# Variants of a minibinder against a deazaflavin-dependent nitroreductase

The target is a deazaflavin-dependent nitroreductase from Actinomycetes.

Target sequence: MADSDDWNTQIINEFRQNNGKVGGPFEGAPMVLLHHTGRKSGKQNVTPLMYLPANGDSMYIFASKAGAPTHPAWYYNLTDAGSARVELGDDEYDVTVTEVTGEDRDRIYGEQASRYPGFAEYETKTAGIRTIPVLALQRA

Starting binder sequence: LSIYELLIILVDKAKKYDKKLMNEIKRKLIVAEKNYKNPKDDPEKARKDLASLMAELMEKVQDLEIKAEEARQ

Folding the sequences together gives this model.
Amino acid sequence: MADSDDWNTQIINEFRQNNGKVGGPFEGAPMVLLHHTGRKSGKQNVTPLMYLPANGDSMYIFASKAGAPTHPAWYYNLTDAGSARVELGDDEYDVTVTEVTGEDRDRIYGEQASRYPGFAEYETKTAGIRTIPVLALQRA
Amino acid sequence: LSIYELLIILVDKAKKYDKKLMNEIKRKLIVAEKNYKNPKDDPEKARKDLASLMAELMEKVQDLEIKAEEARQ
Repeated sequence: MADSDDWNTQIINEFRQNNGKVGGPFEGAPMVLLHHTGRKSGKQNVTPLMYLPANGDSMYIFASKAGAPTHPAWYYNLTDAGSARVELGDDEYDVTVTEVTGEDRDRIYGEQASRYPGFAEYETKTAGIRTIPVLALQRA
Repeated sequence: LSIYELLIILVDKAKKYDKKLMNEIKRKLIVAEKNYKNPKDDPEKARKDLASLMAELMEKVQDLEIKAEEARQ
């Protein structure tokens, strides 16, 4: 019976076999594999995410969770650790984690929503509940 | 199975956490997939809509599973 490990395994295998590209609907989509350690459990997790390219080696990721009212576990795992490991393209490296706030957060979130209009819906769904975090990842 | 078909199965399983929400999500996935396969005006937008919806919903399903696992400890 299928579970999230089956989905993750299929995405991860395709990503690694094709220089960080996933086919079908994801063709041309910027995808990253986020490695994060559970702050309570110590478990290693790999989460495929869409990202927004930034200048240089930097990227932004969005704790949107399809407009859910609480932040995803990986947000807390990353901000608690201050670092993470990512796979991007055919590369794997450590990153520093910085939370983007204020006007910079709004500008960057707006850019993502201009590219993927569903992100505007997520902002509306979370209004008055939580501000969806934006994390900047920089090669360490 | 395709990544889309796997996600539909996972959403059906995730109904144990929130049936109403997962039914709404499944309906959105079905509409987005139909638009992807038979786009009207903008095939690139249809693809981007499906891709982002699938990625975001898989993140949500994975997060529900992580939190459920932690609650059993």

Every structure and binding outcome here is predicted from a modeled interface rather than measured.

## L7Q/L57V/E59R

Problem: Does L7Q/L57V/E59R reduce the binder's affinity for the target?

Solution: Yes, predicted affinity falls sharply, and no reliable pose emerges. Binder L7 and L57 only graze the target, whereas E59 hydrogen-bonds to target W74 and rests against L49 and K65. Arginine may be repelled by that lysine, though replacing the leucines could also disturb the fold. The starting design stays.

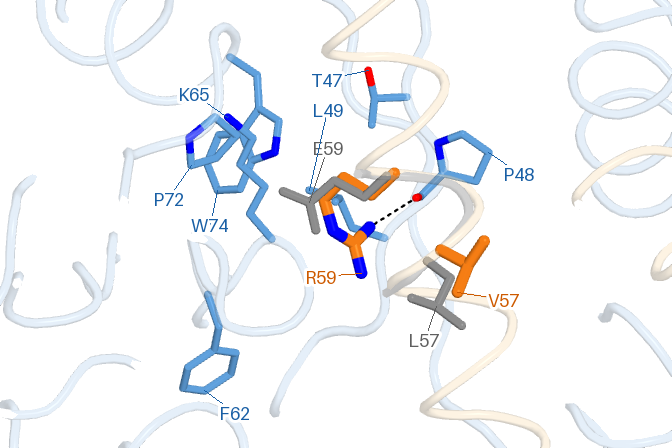
E59R and L57V near target L49, K65 and W74, with old side chains gray, new ones orange and target residues blue. Here and below, any dashes link polar atoms that lie close in one sampled model; the text follows the consensus of the predictions, so the two can differ.

## E56T

Problem: Does E56T leave the target bound more firmly than the best design so far does?

Solution: No, less firmly, as modeled. Binder E56 hydrogen-bonds to target S64 and the backbone of K65 and A66. The shorter threonine bonds to target Y122 instead and loses touch with F119, an exchange that seems unfavorable in this setting.

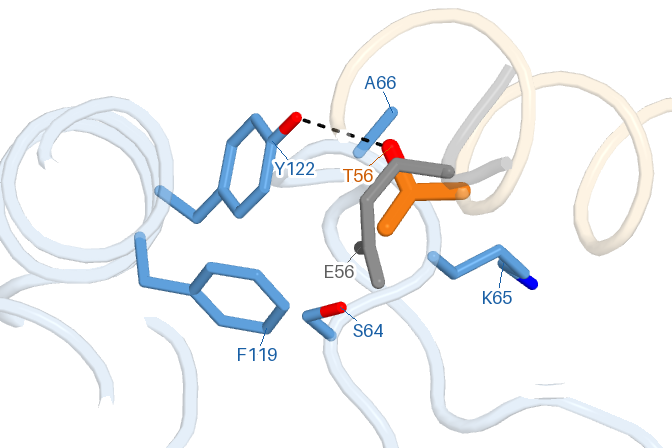
E56T beside target S64, A66, F119 and Y122.

## A51L

Problem: Which direction does binding move with A51L?

Solution: Downward, by prediction. Binder A51 fits against target P25 and F26. Leucine also reaches target A29, M50 and Y116, but binder K48 loses its hydrogen bond to the target's R115 backbone. The extra bulk may nudge the third helix out of place.

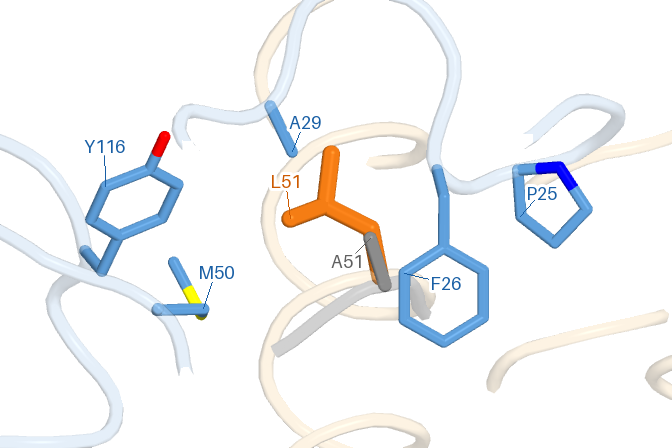
A51L among target P25, F26, M50 and Y116.

## R27K

Problem: By your best estimate, does R27K strengthen, weaken or preserve binding?

Solution: It preserves predicted binding. Neither side chain at this second-helix position steadily touches the target, and both are positive. The change is not kept.

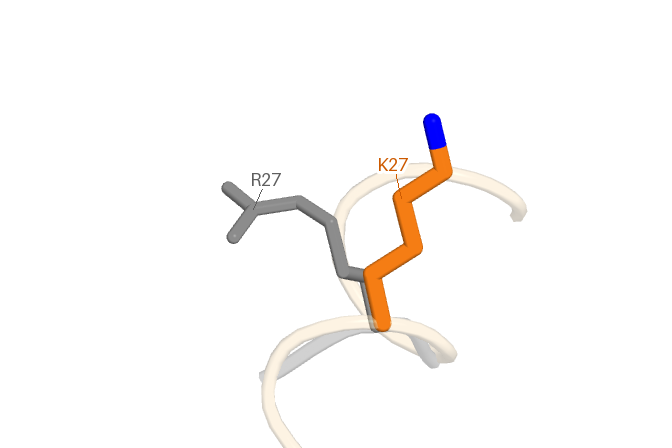
R27K, with no target residue near enough to draw.

## L1F/L10Q/E56K

Problem: Does L1F/L10Q/E56K leave binding unchanged?

Solution: No, predicted binding drops steeply. Binder position 1 loses its backbone hydrogen bond to target Q10, and position 10 lets go of target D3 and S4. Binder K56 forfeits glutamate's hydrogen bonds and brings positive charge near target K125. Any of these could contribute.

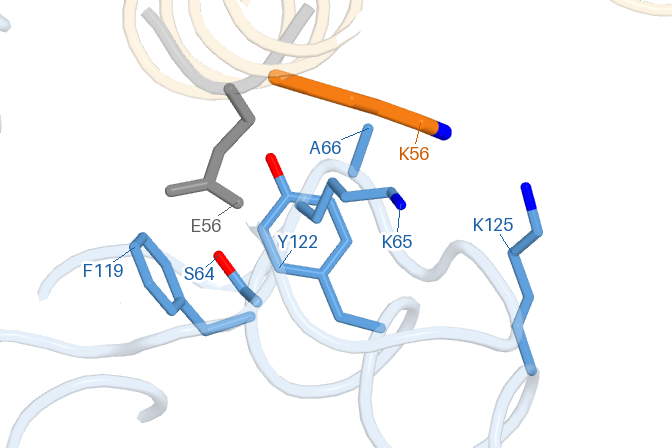
E56K near target A66, Y122 and K125.

## A51I/E56D/L57Q

Problem: Is the A51I/E56D/L57Q variant predicted to strengthen or weaken binding?

Solution: It is predicted to weaken it greatly. The pose shifts, and binder I51 trades target P25 for M50 and Y116. Binder D56 stays negative but bonds to target Y122 instead of the S64–A66 loop, while binder Q57 makes no lasting contact. Added bulk at 51 and shorter reach at 56 are plausible causes.

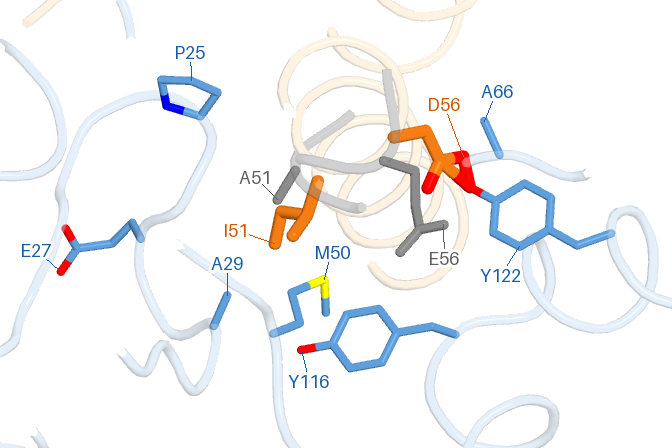
E56D and A51I near target P25, M50, A66 and Y122.

## I3M/I9K/D63W

Problem: Does I3M/I9K/D63W reduce affinity?

Solution: Yes, predicted affinity decreases. In a shifted pose, binder M3 extends to target V22 and F26, but binder K9 leaves target A2. Binder W63 gives up the salt bridge to target K65 and the hydrogen bond to the A73 backbone. The losses appear to outweigh the new packing.

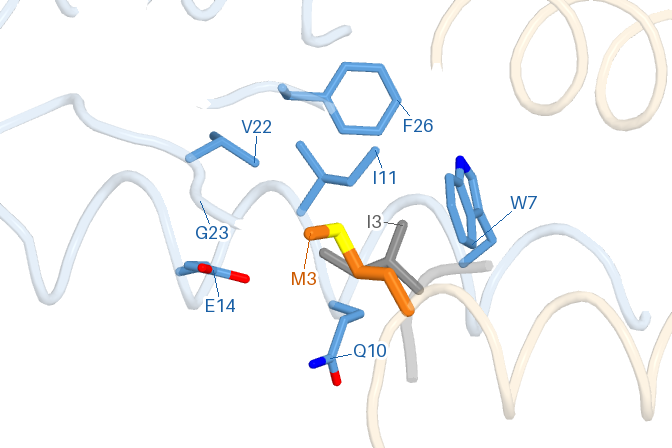
I3M among target W7, I11, V22 and F26.

## M54K/E59W/D63W

Problem: Does M54K/E59W/D63W hold the target more firmly than the best design so far?

Solution: No, far less firmly by prediction, with no dependable pose. The variant removes both binder carboxylates beside target K65 and puts a charge where binder M54 meets target F26. Both moves look chemically mismatched, but their effects cannot be separated.

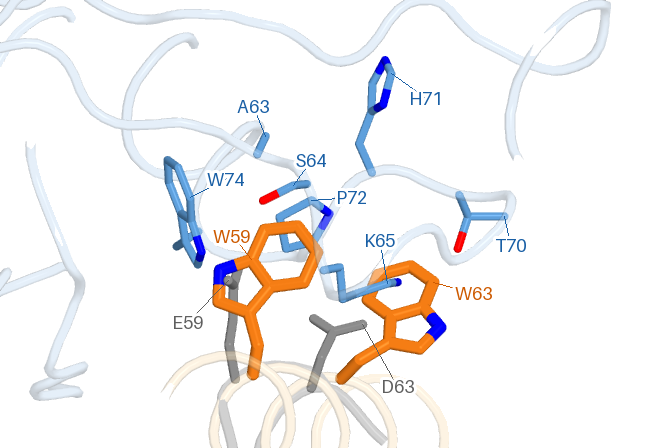
E59W and D63W overlaid on the earlier design's pose, near target K65, P72 and W74.

## L7V/L50Y/D63Q

Problem: Which way does binding move with L7V/L50Y/D63Q?

Solution: Far downward in the model, which cannot place the binder reliably. Neutral glutamine cannot reproduce binder D63's salt bridge to target K65, and tyrosine may crowd target P25, where binder L50 sits. Binder L7 only brushes target W7, so valine might matter more to the fold.

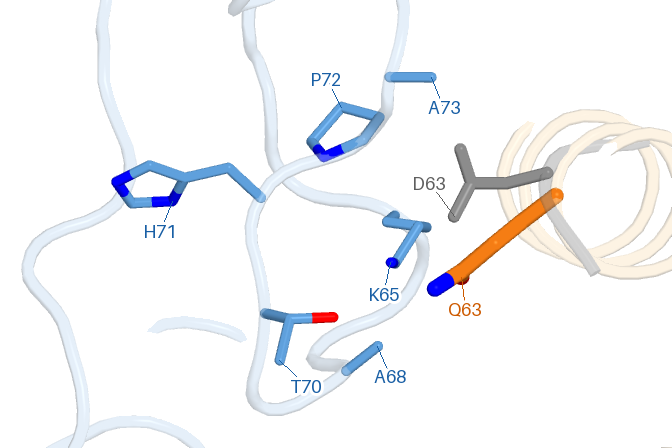
D63Q overlaid on the earlier design's pose, near target K65, P72 and A73.

## L10G/D49E/E56T

Problem: Would you estimate that L10G/D49E/E56T strengthens, weakens or preserves binding?

Solution: It preserves it, by the computed estimate. Glycine sheds most of binder L10's packing against target D3, S4 and W7, while position 49 hardly participates. Here binder T56 retains target F119, and binder S52 gains contacts with F119 and Y122, perhaps offsetting the losses. The starting design stays.

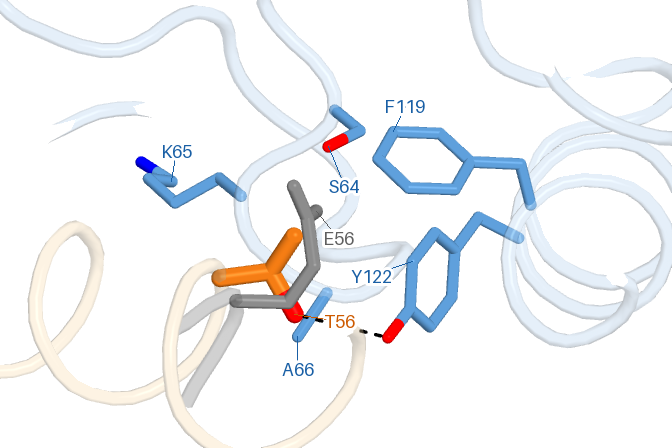
E56T with target A66, F119 and Y122.

## A55F

Problem: Does A55F leave binding unchanged?

Solution: Yes, predicted binding is about the same. Binder A55 touches target F26 and M50, and phenylalanine adds M31, P48 and L49. However, binder A51, S52 and E56 lose packing against target F26, Y116 and F119, respectively. Gains and losses seem to cancel, and alanine stays.

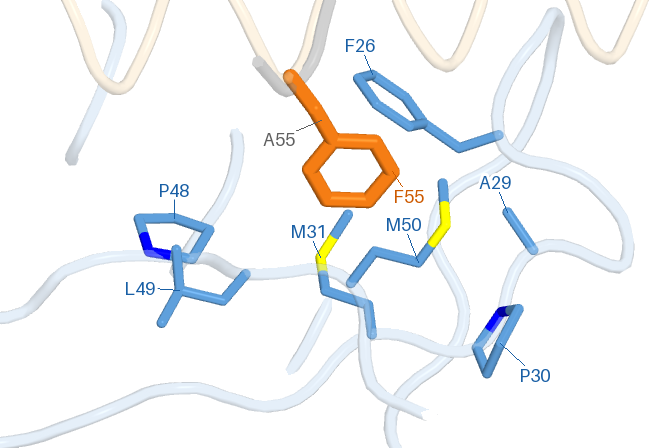
A55F among target F26, M31, P48, L49 and M50.

## K13Y/K28N/E56R

Problem: Is K13Y/K28N/E56R predicted to strengthen or weaken binding?

Solution: It is predicted to weaken it severely, leaving no trustworthy pose. The changes put at risk binder K13's hydrogen bond to the target's A2 backbone and binder K28's salt bridge to target E121. Arginine also cannot accept hydrogen bonds as binder E56 can, which may contribute.

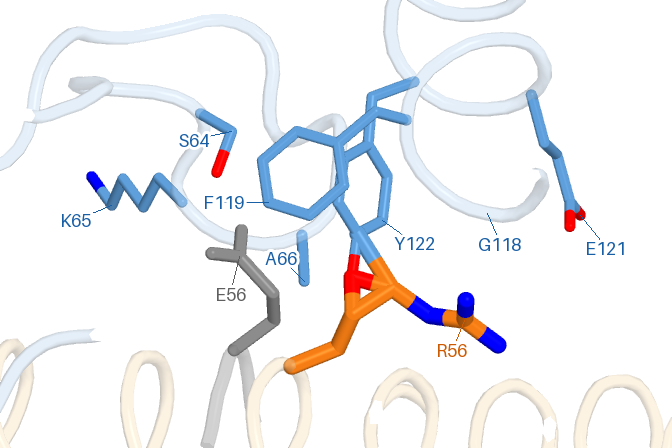
E56R near target S64, F119, E121 and Y122.

## K60A

Problem: Does K60A reduce the binder's affinity?

Solution: No, predicted affinity rises substantially. Binder K60 lies against target K65, pairing positive side chains. Alanine keeps the contact without the charge or bulk, and binder E59 gains a hydrogen bond to that target lysine's backbone. Relief of repulsion or crowding is a likely reason. This becomes the best design so far, and K60A is carried forward.

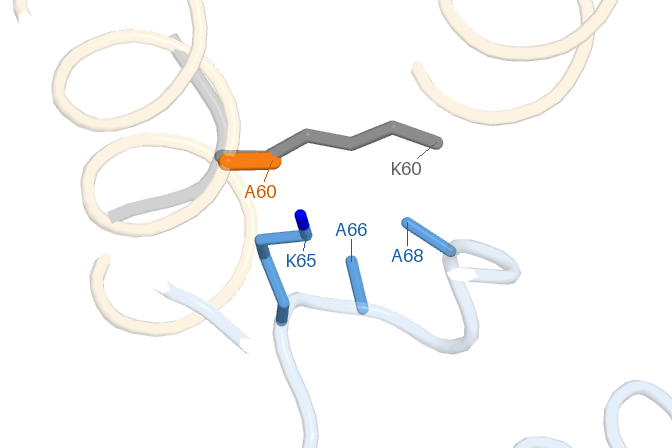
K60A beside target K65, A66 and A68.

## E59Y

Problem: Does E59Y leave the target bound more firmly than the best design so far does?

Solution: No, less firmly, by prediction. Tyrosine adds packing against target T47 and P72 and bonds to the F62 and S64 backbone. Yet it loses glutamate's hydrogen bond to target W74 and its negative charge beside K65, which seem to matter more.

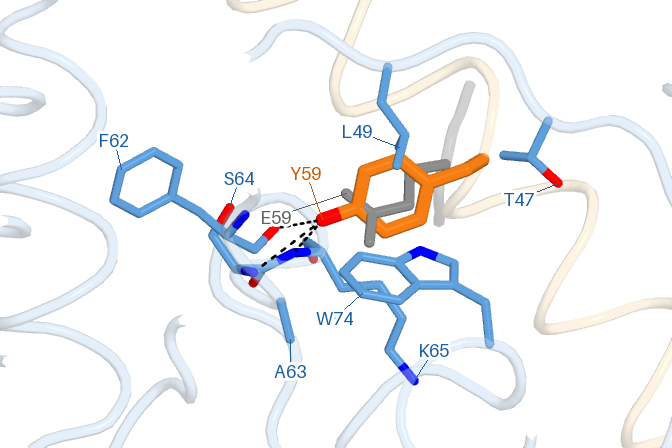
E59Y among target T47, F62, K65 and W74.

## L10A/E56R/D63F

Problem: Which direction does binding move with L10A/E56R/D63F?

Solution: Steeply downward, as computed. Binder A10 only skims target D3 and W7, and binder F63 cannot form the salt bridge to target K65. Binder R56 pairs with target E121 but abandons the hydrogen bonds to the S64–A66 loop. The new salt bridge apparently cannot cover these losses.

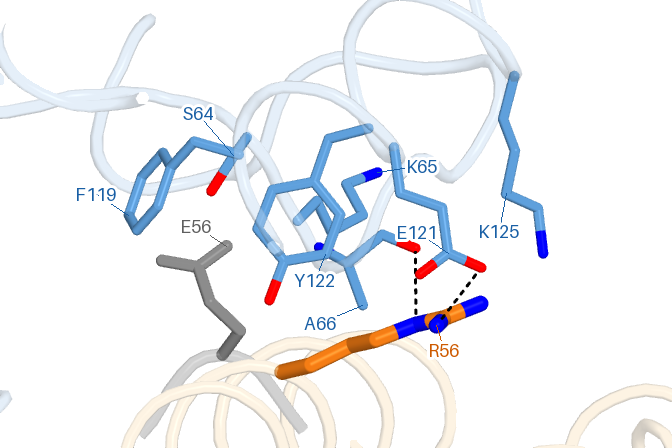
E56R beside target A66, E121 and Y122.

## I3V/A51V/K67H

Problem: What is your best estimate of how I3V/A51V/K67H affects binding?

Solution: Predicted binding is preserved. Binder V3 keeps target I11 but loses W7 and Q10, while binder V51 still fits against target P25 and F26. Binder H67 removes a like charge near target K65 but also a hydrogen bond to the H71 backbone. The effects may balance, and none of the changes is kept.

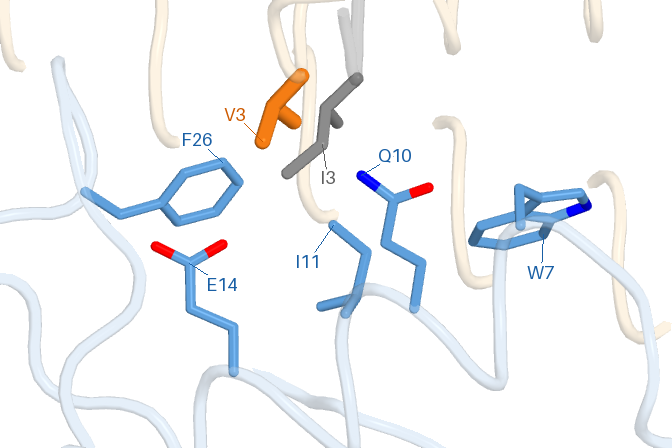
I3V near target W7, Q10 and I11.

## V61Y

Problem: Does V61Y leave binding unchanged?

Solution: Yes, modeled binding is essentially level. Tyrosine settles against target S4, which valine hardly reaches, but binder M58 loses its own contact there and binder I3 loses its backbone hydrogen bond to target W7. It looks like an even trade, and valine stays.

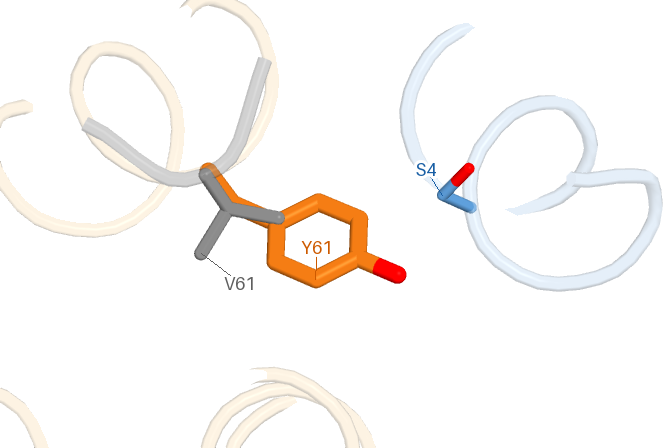
V61Y beside target S4.

## L21M/I25L/E56T

Problem: Is L21M/I25L/E56T predicted to strengthen or weaken binding?

Solution: It is predicted to strengthen it, making this the best design so far. On the second helix, binder M21 maintains contact with target A68, and L25 sits against target A66, which isoleucine only grazes. Binder T56 bonds to target Y122 and retains F119, while binder S52 gains contacts with both.

Those contacts also appear with L10G/D49E/E56T, whereas E56T alone loses target F119 and lacks the gains at binder S52. Threonine's value therefore seems to depend on its surroundings. The changes carry forward together, with none credited alone.

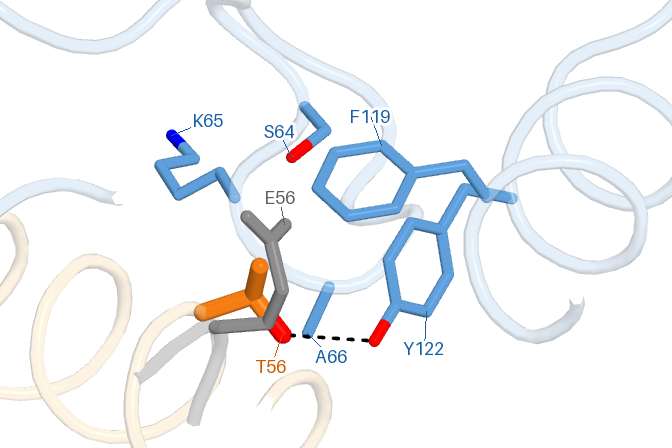
E56T against target A66, F119 and Y122.

## R47K/K48V/A55Y

Problem: Does R47K/K48V/A55Y reduce affinity?

Solution: Yes, predicted affinity falls sharply. Binder K47 gains a salt bridge to target E27 but loses the hydrogen bond to the P25 backbone, and binder V48 loses the one to target R115. Binder Y55 reaches target L49 and F119 as binder S52 loses F119 and Y122. Lost hydrogen bonds and crowding may both contribute.

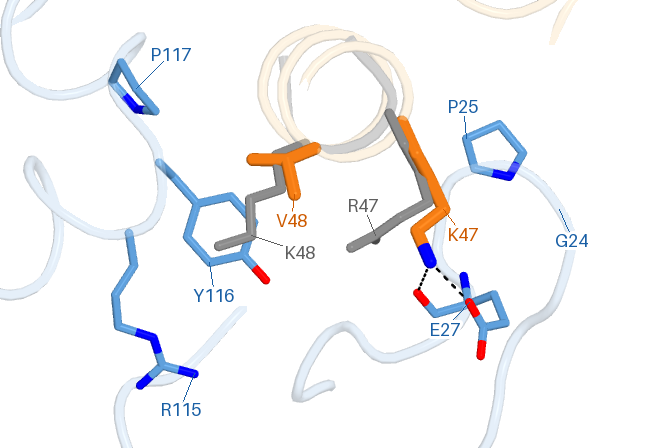
R47K and K48V near target P25, E27, R115 and Y116.

## What the predictions favor

The best design overall carries L21M/I25L/E56T/K60A and is predicted to bind far better than the start, with a confidently modeled interface.

Final sequence: LSIYELLIILVDKAKKYDKKMMNELKRKLIVAEKNYKNPKDDPEKARKDLASLMATLMEAVQDLEIKAEEARQ

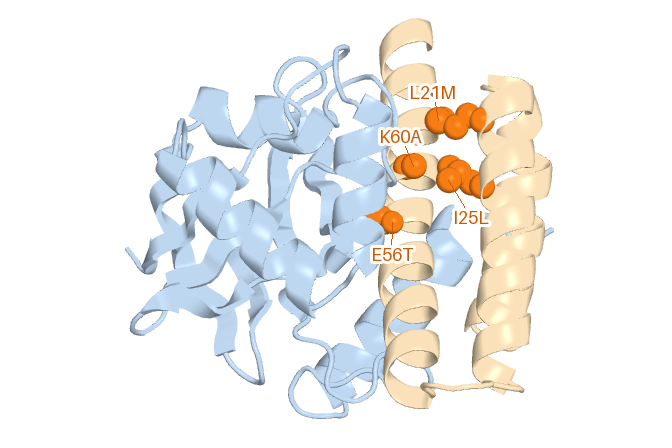
The final complex, with the target pale blue, the binder pale orange and side chains that differ from the start as orange spheres.

The binder's third helix carries most of the interface. Around target K65, the predictions favor a small, uncharged residue at binder position 60, flanked by glutamate at 59 and aspartate at 63. Single changes support the choices at 59 and 60, while the evidence at 63 comes from combined changes.

At binder position 56, they favor glutamate bonding to the target's S64–A66 loop, or threonine where it and binder S52 both engage target F119 and Y122. Near target P25 and F26, a small residue suits binder position 51, and enlarging 55 brings no gain. The best design also keeps hydrophobic I3, L6, L10 and M58 against target W7, and the long hydrogen-bond donors R47 and K48 against the target's backbone, though none of these is tested alone.

The predictions disfavor lysine at binder position 60, leucine at 51 and tyrosine at 59, along with combinations that put positive charge at 56 or 59 or remove the acid at 63. Against this target, matching charge and preserving hydrogen bonds appear to count for more than a larger side chain's extra reach.